# A nanobody against a Paenibacillus LytTR-type domain

The surface covered by this nanobody was a patchwork of helix, strand and loop, rich in basic side chains with aliphatic ones set among them. It belonged to an HTH LytTR-type domain-containing protein from Paenibacillus. Every structure and binding outcome described here was computed, and none was measured.

Target sequence: MSYLSVTGNADGSAGIITVDFQDILFLKSNTNESQSILVHTRGGIYYIMGLLRYWVKALNSSGCHFSIVDRGTAVNIDNVARLDRGFKVAYFNNPSDPSSQNCTIAYHRYRLVEKELTMINPDIVIG

Starting nanobody: QVKLQQSGGGLVQPGGSLRLSCAASESVFSPNEMGWYRQAPGNQRELVATILSSRVTDYADSVKGRFTISRDNAKNTVYLQMNNLEPGDTAVYYCNLDDDFDIDVDNNYWGQGTQVTVSS

Co-folded model of the target and the binder:
């Protein structure tokens, strides 16, 4: 069982769907709505309620490899394709696809994040 | 309210060793990032070493090979083992616990500081 129940919008009025853990790219705290989390997936952006700490713990206890990379941002390490050292950005799709989803990595934490992510996912391209 | 209590520090001769400790006051607190910073008079506060809950570490180039950061997650305690100390290591050392999980909650805490002085 590797599914997360999410909603199509922040207040739940768009209903519930399920997403496979493998399709989750990263979680980001919603700055526009308290205790709302954006679930960035291969199929779109969905929503869950709660605190990022809670959901990262729950997903990792369920076999995932999520890590905090910036304030309010946790990446699914298994889905990181590339790390850009210059701009401190994680990409989740083929490096040749400039339209791929991405998230920022805190500058002060970048070296730690790169070490942690590449230890868990050695296929990550550094560049 | 989390409080950080630092211990260790003091006066030591060049080549000597010290061990710093920093413990959080509440056992349920579980910060993702713990670290040590230092500040000498007239300088900016600089990073010395950091450690994640996964125990991945990073060090300033000036202390690599001489300092070792470690943590005890059950005790919410971070340590800095400082070996082969040099006069340039003289500073006030601060521990920092930083947890960036929730944007609505400030989880960035600093210890009170402890003086380390390396002189003959």
């Amino acid at each position: 069982m590797s599914y997360l129940s999410v909603t199509g919008n922040a207040d739940g009025s768009a209903g519930i769907i399920t997403v496979d853990f493998q399709d989750i790219l990263f979680l980001k705290s919603n700055t526009n709505e308290s205790q709302s989390i954006l679930v960035h997936t291969r199929g779109g952006i969905y929503y869950i309620m709660g605190l990022l700490r809670y959901w990262v713990k729950a997903l990792n206890s369920s076999g995932c490899h999520f890590s905090i990379v910036d304030r309010g941002t946790a990446v699914n390490i298994d889905n990181v394709a590339r790390l850009d050292r210059g701009f401190k950005v994680a990409y989740f799709n083929n490096p040749s696809d400039p339209s791929s989803q991405n998230c920022t990595i805190a500058y002060h934490r970048y070296r730690l994040v790169e070490k942690e992510l590449t230890m868990i996912n050695p296929d990550i391209v550094i560049g | 309210q989390v409080k950080l209590q630092q211990s260790g520090g003091g006066l030591v001769q060049p080549g000597g060793s010290l061990r710093l400790s920093c413990a959080a006051s509440e056992s349920v607190f579980s910060p993702n990032e713990m670290g040590w910073y230092r500040q000498a008079p007239g300088n900016q506060r600089e990073l010395v070493a950091t450690i994640l809950s996964s125990r991945v570490t990073d060090y300033a180039d000036s202390v690599k090979g001489r300092f070792t950061i470690s943590r005890d997650n059950a005790k919410n305690t971070v340590y800095l083992q400082m070996n082969n100390l040099e006069p340039g290591d003289t500073a006030v050392y601060y521990c920092n616990l930083d947890d960036d999980f929730d944007i609505d909650v400030d989880n960035n805490y600093w210890g009170q500081g402890t003086q380390v002085t390396v002189s003959s």

Residues are numbered sequentially along each chain, without an antibody numbering scheme. The binder's CDR2 lay against a helical stretch of the target containing R111, L112, K115 and E116. Its CDR3 spanned the target's helical L52, R53 and V56, strand residue I68 and loop residues R71 and G72, while CDR1 reached R53 and R109. Each variant was made from the current lead, initially the starting nanobody, and compared with it. All substitutions are in the binder.

## T57M/D99Q

The predicted effect of T57M/D99Q on binding was negative. In the current lead, the backbone of CDR2 residue T57 hydrogen-bonded to the target's K115, and D99 in CDR3 formed a salt bridge with the target's R53. The variant could not be placed reliably, so its contacts are unknown. Glutamine lacks the charge for a salt bridge, and methionine lacks threonine's β-branching, so either could have contributed. The pair was discarded.

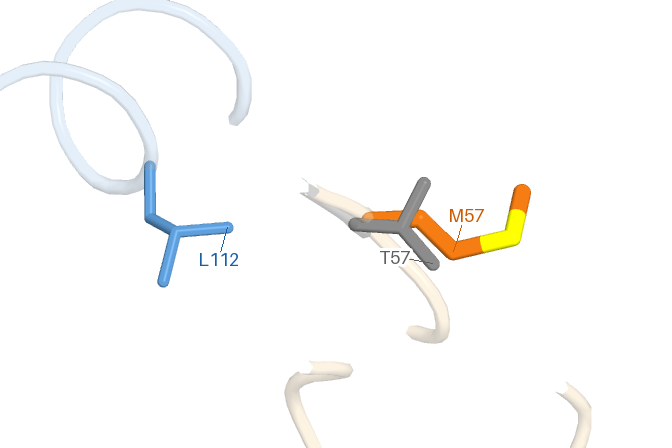
T57M is shown near the target's L112, with the old side chain in gray, the new one in orange and target residues in blue. These views use one predicted model apiece and draw its polar contacts as dashes; the text follows the consensus of the predictions, so the two can differ.

## I103P

With I103P in place, the modelled complex stayed about as strong as before. The CDR3 isoleucine had rested against the target's S29, T31 and R71. Proline still touched S29 and T31 and met R71 through a backbone hydrogen bond, while the backbone of the binder's F101 gained a bond to target S29. The loop apparently tolerated a rigid ring here without profiting from it, and the lead was unchanged.

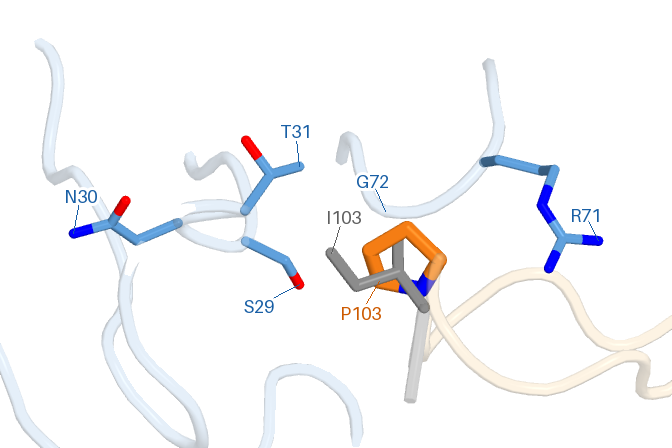
I103P is shown with target residues S29, T31 and R71.

## D100E

With D100E, the predicted affinity stayed about where it was. Both acids at this CDR3 position formed a salt bridge with the target's R109 and a backbone-to-backbone hydrogen bond with its G72. The longer glutamate lay against target I68 and R109 instead of R71, and a backbone bond to R71 passed from the binder's V105 to its D102. Preserving the charge and the backbone pairing was probably sufficient. D100 was retained.

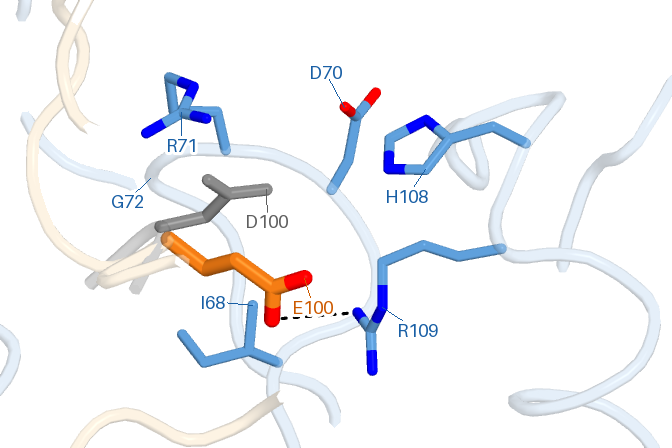
D100E is shown among target residues I68, R71, G72 and R109.

## D102M/I103G

Under D102M/I103G, the computed interface became neither appreciably stronger nor weaker. In CDR3, methionine kept the aspartate's contact with target L51 but lost its hydrogen bond to the backbone of target L52. Glycine gave up the isoleucine's contacts with target S29, T31 and R71 and made a backbone bond to R71, while the binder's D100 stopped leaning on that arginine. Either the original side chains contributed little or the changes offset each other. Neither substitution was kept.

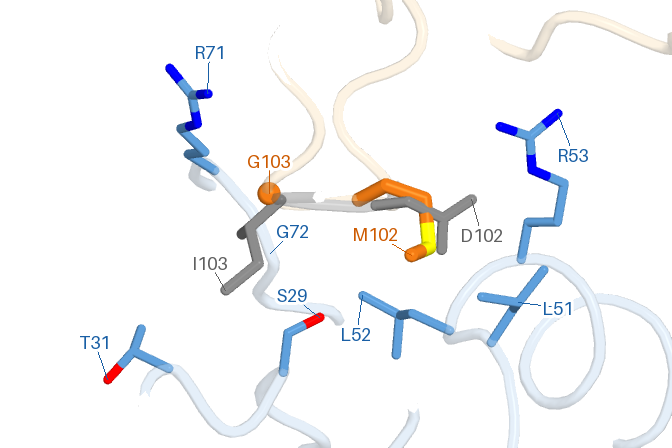
D102M and I103G are shown with target residues S29, T31, L51, L52 and R71.

## L52Y/D100R

The L52Y/D100R variant was predicted to be a far worse binder than the current lead. The binder's L52, in CDR2, had nestled against the target's L112 and E116, and D100 had paired with target R109. No dependable arrangement emerged for the variant. Tyrosine added bulk against a helix, and arginine put a positive charge where an acid had faced a basic residue. Both were plausible liabilities that this variant could not separate, and it was rejected.

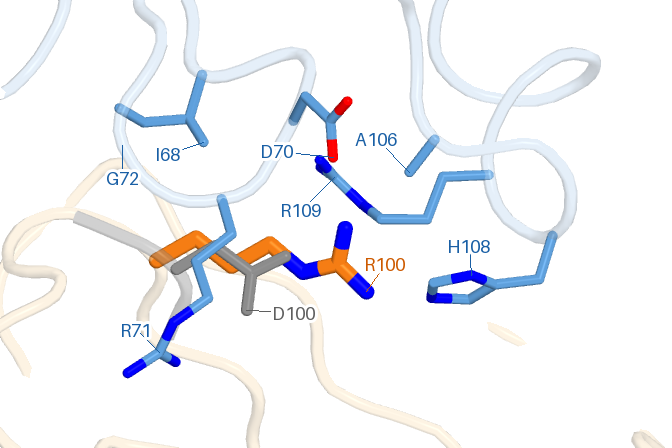
D100R is shown with target residues D70, R71, G72 and R109.

## F101Y/I103T

The effect of F101Y/I103T on modelled binding was essentially neutral. Tyrosine occupied the same site as the CDR3 phenylalanine, against the target's L52, R53, V56 and I68, so there seemed to be room for a hydroxyl. The smaller threonine kept the contact with target R71 but no longer reached S29 or T31. The binder's D98 gained a salt bridge with R71, and its V105 lost a backbone bond to the same residue. The lead stood.

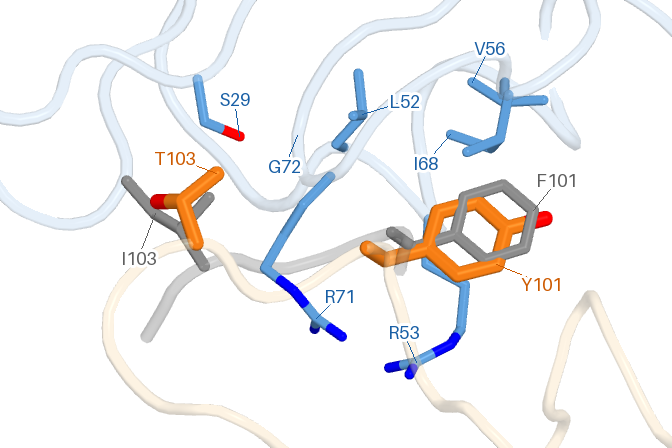
F101Y and I103T are shown with target residues L52, R53, V56, I68 and R71.

## L52Y

Owing to L52Y alone, the predicted complex weakened sharply. Leucine had fitted against target L112 and E116, whereas the tyrosine variant had no credible docked position. A long, flat phenol probably could not use the space that suited a compact aliphatic group. This substitution was enough to account for the earlier L52Y/D100R result, leaving the cost of D100R unresolved. It was not carried forward.

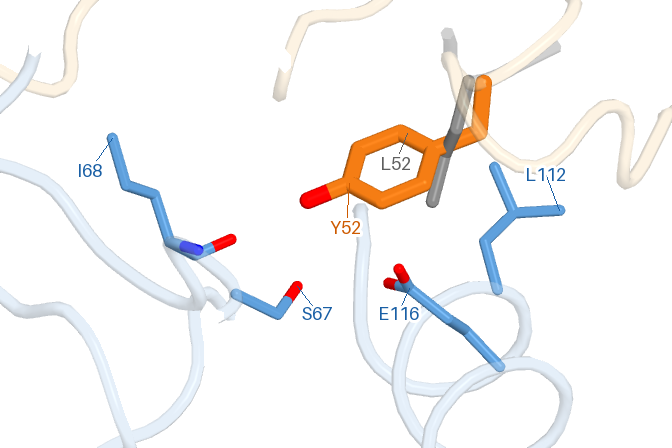
L52Y is shown beside target residues L112 and E116.

## N32A/L52Q

With N32A/L52Q, the computed affinity fell steeply. The binder's N32, in CDR1, had only grazed target I68, while its L52 had lain against target L112 and E116. The variant's placement was too uncertain to yield contacts. A polar amide replacing leucine at a partly hydrophobic site was the likelier cause, although N32A was not tested alone. Both were dropped.

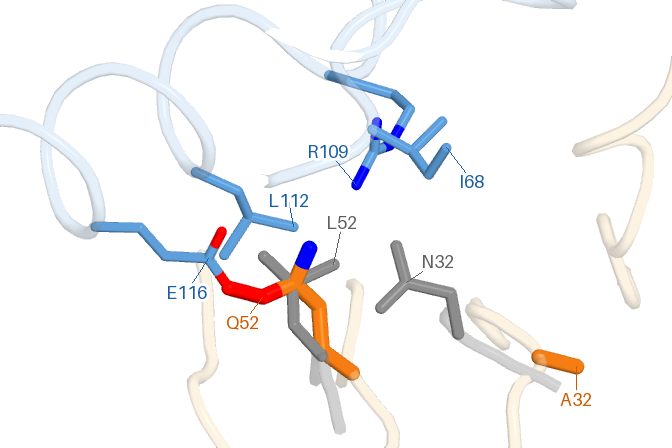
N32A and L52Q are shown with target residues I68, R109, L112 and E116.

## F101D

Under F101D, the predicted strength of the interface was about the same. The CDR3 ring's contacts with target L52, V56 and I68 vanished. Aspartate instead concentrated on target R53, forming a salt bridge with its side chain and a hydrogen bond with its backbone, and the binder's D102 gained a backbone bond to target R71. Polar interactions seemed to compensate for lost hydrophobic contact at a site that offered both. F101 remained in the lead.

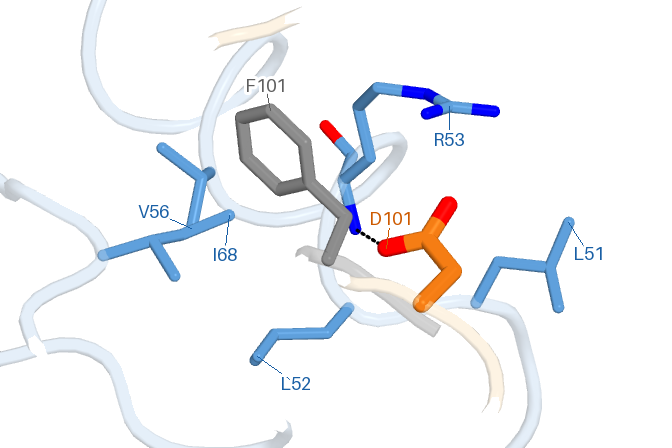
F101D is shown with target residues L52, R53, V56 and I68.

## D98E

The D98E variant was a better binder than the current lead in the prediction. The CDR3 aspartate had only skimmed the target's H108 and R109. Glutamate formed a hydrogen bond with H108 and a salt bridge with R109, and the binder's D100 came into contact with target I68. Since the charge was unchanged, the gain most likely came from reach, with one extra methylene bringing the carboxylate to its partners. This variant became the lead.

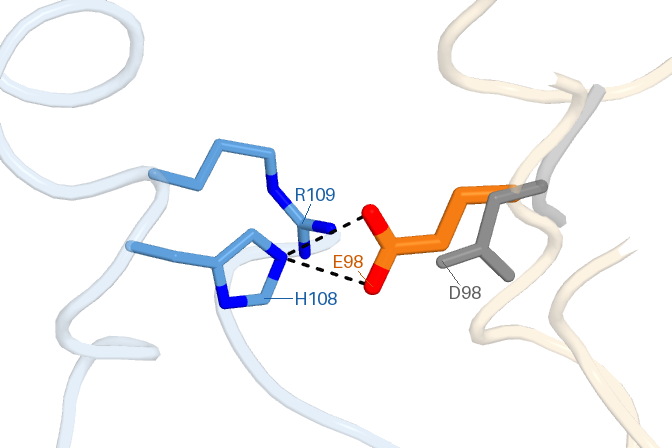
D98E is shown with target residues H108 and R109.

## V105N

The computed effect of V105N on binding was positive. Valine and asparagine at this CDR3 position both hydrogen-bonded to target R71 through the backbone. Nearby, another backbone bond to R71 shifted from the binder's I103 to its D102. These contacts did not explain the gain, though a polar side chain may have suited the loop's shape or solvent exposure. N105 joined E98 in the lead.

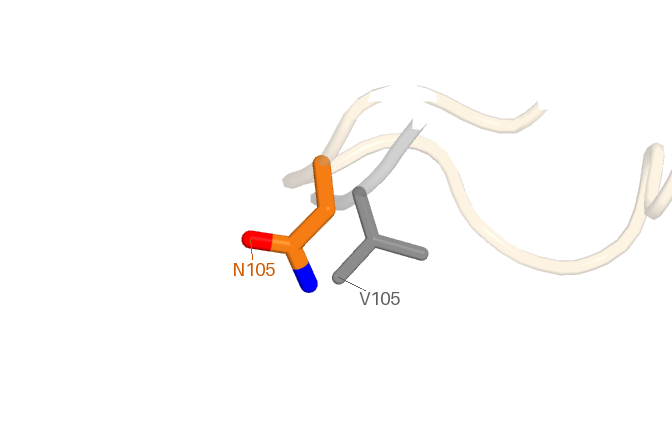
V105N is shown with no target residue close enough to be drawn.

## L52T

Owing to L52T, the modelled complex weakened. In the current lead, the binder's leucine touched target R109, L112 and E116, but threonine reached only L112. The binder's D58 also lost its contact with L112, and its E98 lost the salt bridge with R109. Threonine was probably too short to fill the site. Taken with the tyrosine and glutamine variants, this suggested a need for both leucine's size and its nonpolar character, and leucine stayed.

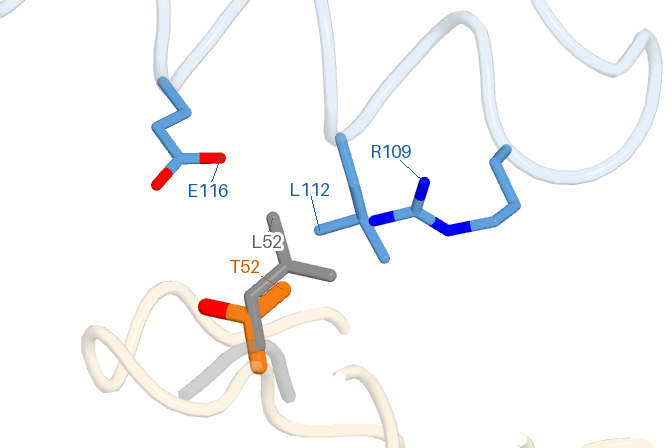
L52T is shown with target residues R109, L112 and E116.

## N32S

With N32S, the expected affinity remained much the same. The CDR1 asparagine had by now settled against target I68, whereas serine only brushed I68 and R109. That contact appeared to contribute little, and the lead kept N32.

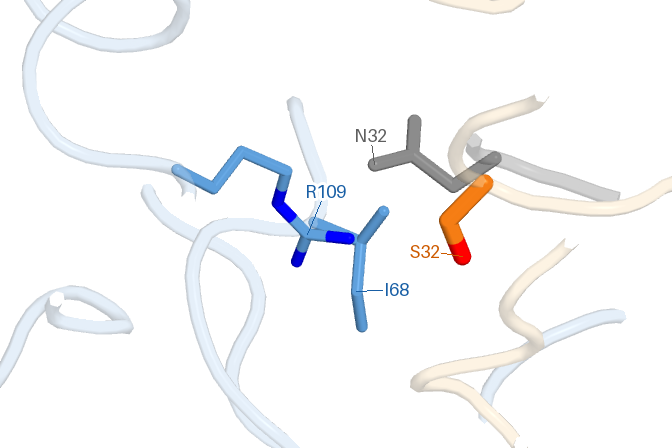
N32S is shown with target residues I68 and R109.

## E33L/T50H

Under E33L/T50H, the predicted interface became stronger. In CDR1, leucine gave up the glutamate's salt bridge with target R109 but still lay against that residue. In CDR2, threonine had scarcely reached target L112, whereas histidine contacted both R109 and L112. The binder's D58 also gained contact with target R111.

An arginine offers a hydrocarbon stem and a flat face as well as a charge. With the binder's E98 and D100 available as acidic partners, enclosing R109 may have been worth more than another acid. Neither substitution was isolated, and both entered the lead together.

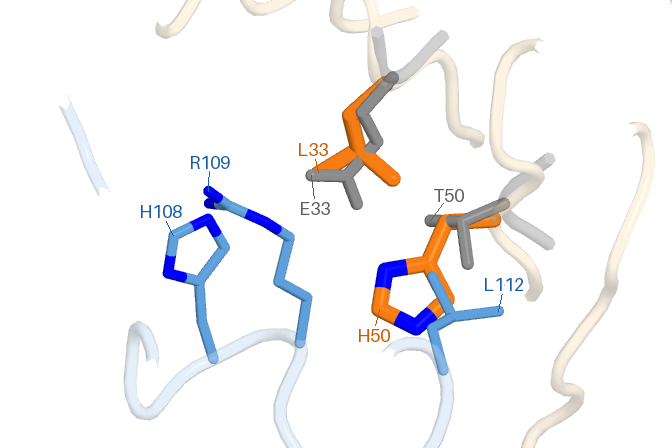
E33L and T50H are shown with target residues H108, R109 and L112.

## L33D/D58E

The L33D/D58E variant was computed to be a worse binder than the current lead. Aspartate at position 33 restored a salt bridge with target R109, but the binder's H50 lost contact with that arginine. In CDR2, glutamate at position 58 kept the salt bridge to target R111 and the contact with L112, while losing the bridge to K115 and the close fit against R111. The binder's D100 also came near the like-charged target D70. The restored ion pair apparently did not offset these changes, and both substitutions were set aside.

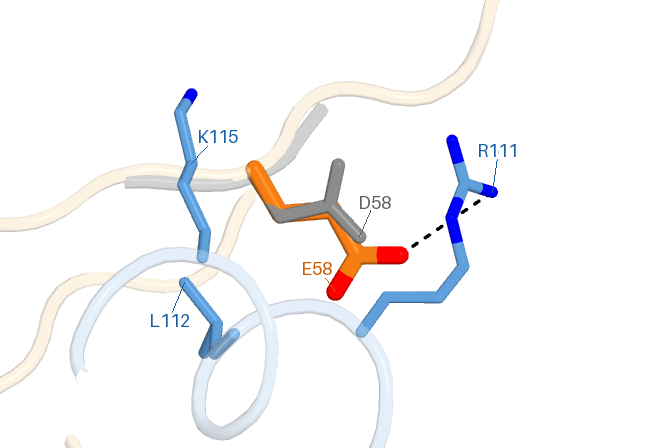
D58E is shown with target residues R111, L112 and K115.

## T57Q

The predicted effect of T57Q on binding was negative. The backbone hydrogen bond from this CDR2 position to target K115 survived, and the differences lay elsewhere. The binder's S30 lost its backbone bond to target R53, its H50 left target R109, and its D100 exchanged contact with target D70 for R109. The binder's V56 gained contact with target L112. The local contacts did not explain the loss, but β-branched threonine may have helped hold CDR2 in shape, which would also fit the T57M/D99Q result. T57 was retained.

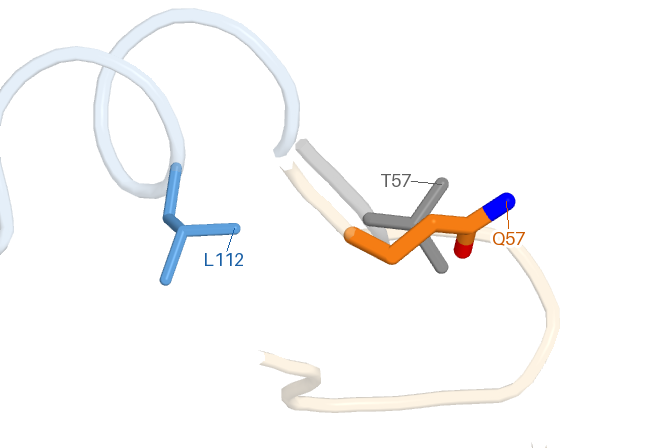
T57Q is shown near the target's L112.

## The resulting design

The best design carried E33L/T50H/D98E/V105N. It was predicted to bind far better than the starting nanobody, and its interface was modelled with confidence.

Final sequence: QVKLQQSGGGLVQPGGSLRLSCAASESVFSPNLMGWYRQAPGNQRELVAHILSSRVTDYADSVKGRFTISRDNAKNTVYLQMNNLEPGDTAVYYCNLEDDFDIDNDNNYWGQGTQVTVSS

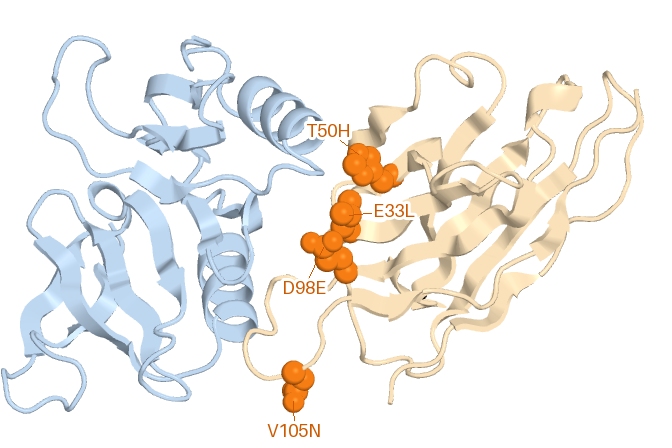
The whole final complex is shown with the target in pale blue, the binder in pale orange and the side chains that differ from the start as orange spheres.

## What the target wants from a binder

Against the target's helix at R111 to E116, the predictions favored leucine at binder position 52, threonine at 57 and an aspartate at 58 that paired with both R111 and K115. Around the target's H108 and R109, they favored an acid long enough to reach from binder position 98, another acid of either length at 100, and the combination of L33 and H50 to enclose the arginine. Asparagine was preferred to valine at binder position 105, for reasons that remained unclear.

Binder positions 32 and 101 to 103 were more permissive, and 101 accepted either an aromatic ring or an acid facing target R53. The predictions argued most strongly against bulkier, shorter or polar replacements for the binder's L52, and also against long side chains at 57. Removing the charge at 99, reversing it at 100 and lengthening the acid at 58 each occurred only in unfavorable pairs, so these warrant caution although their individual costs are unknown.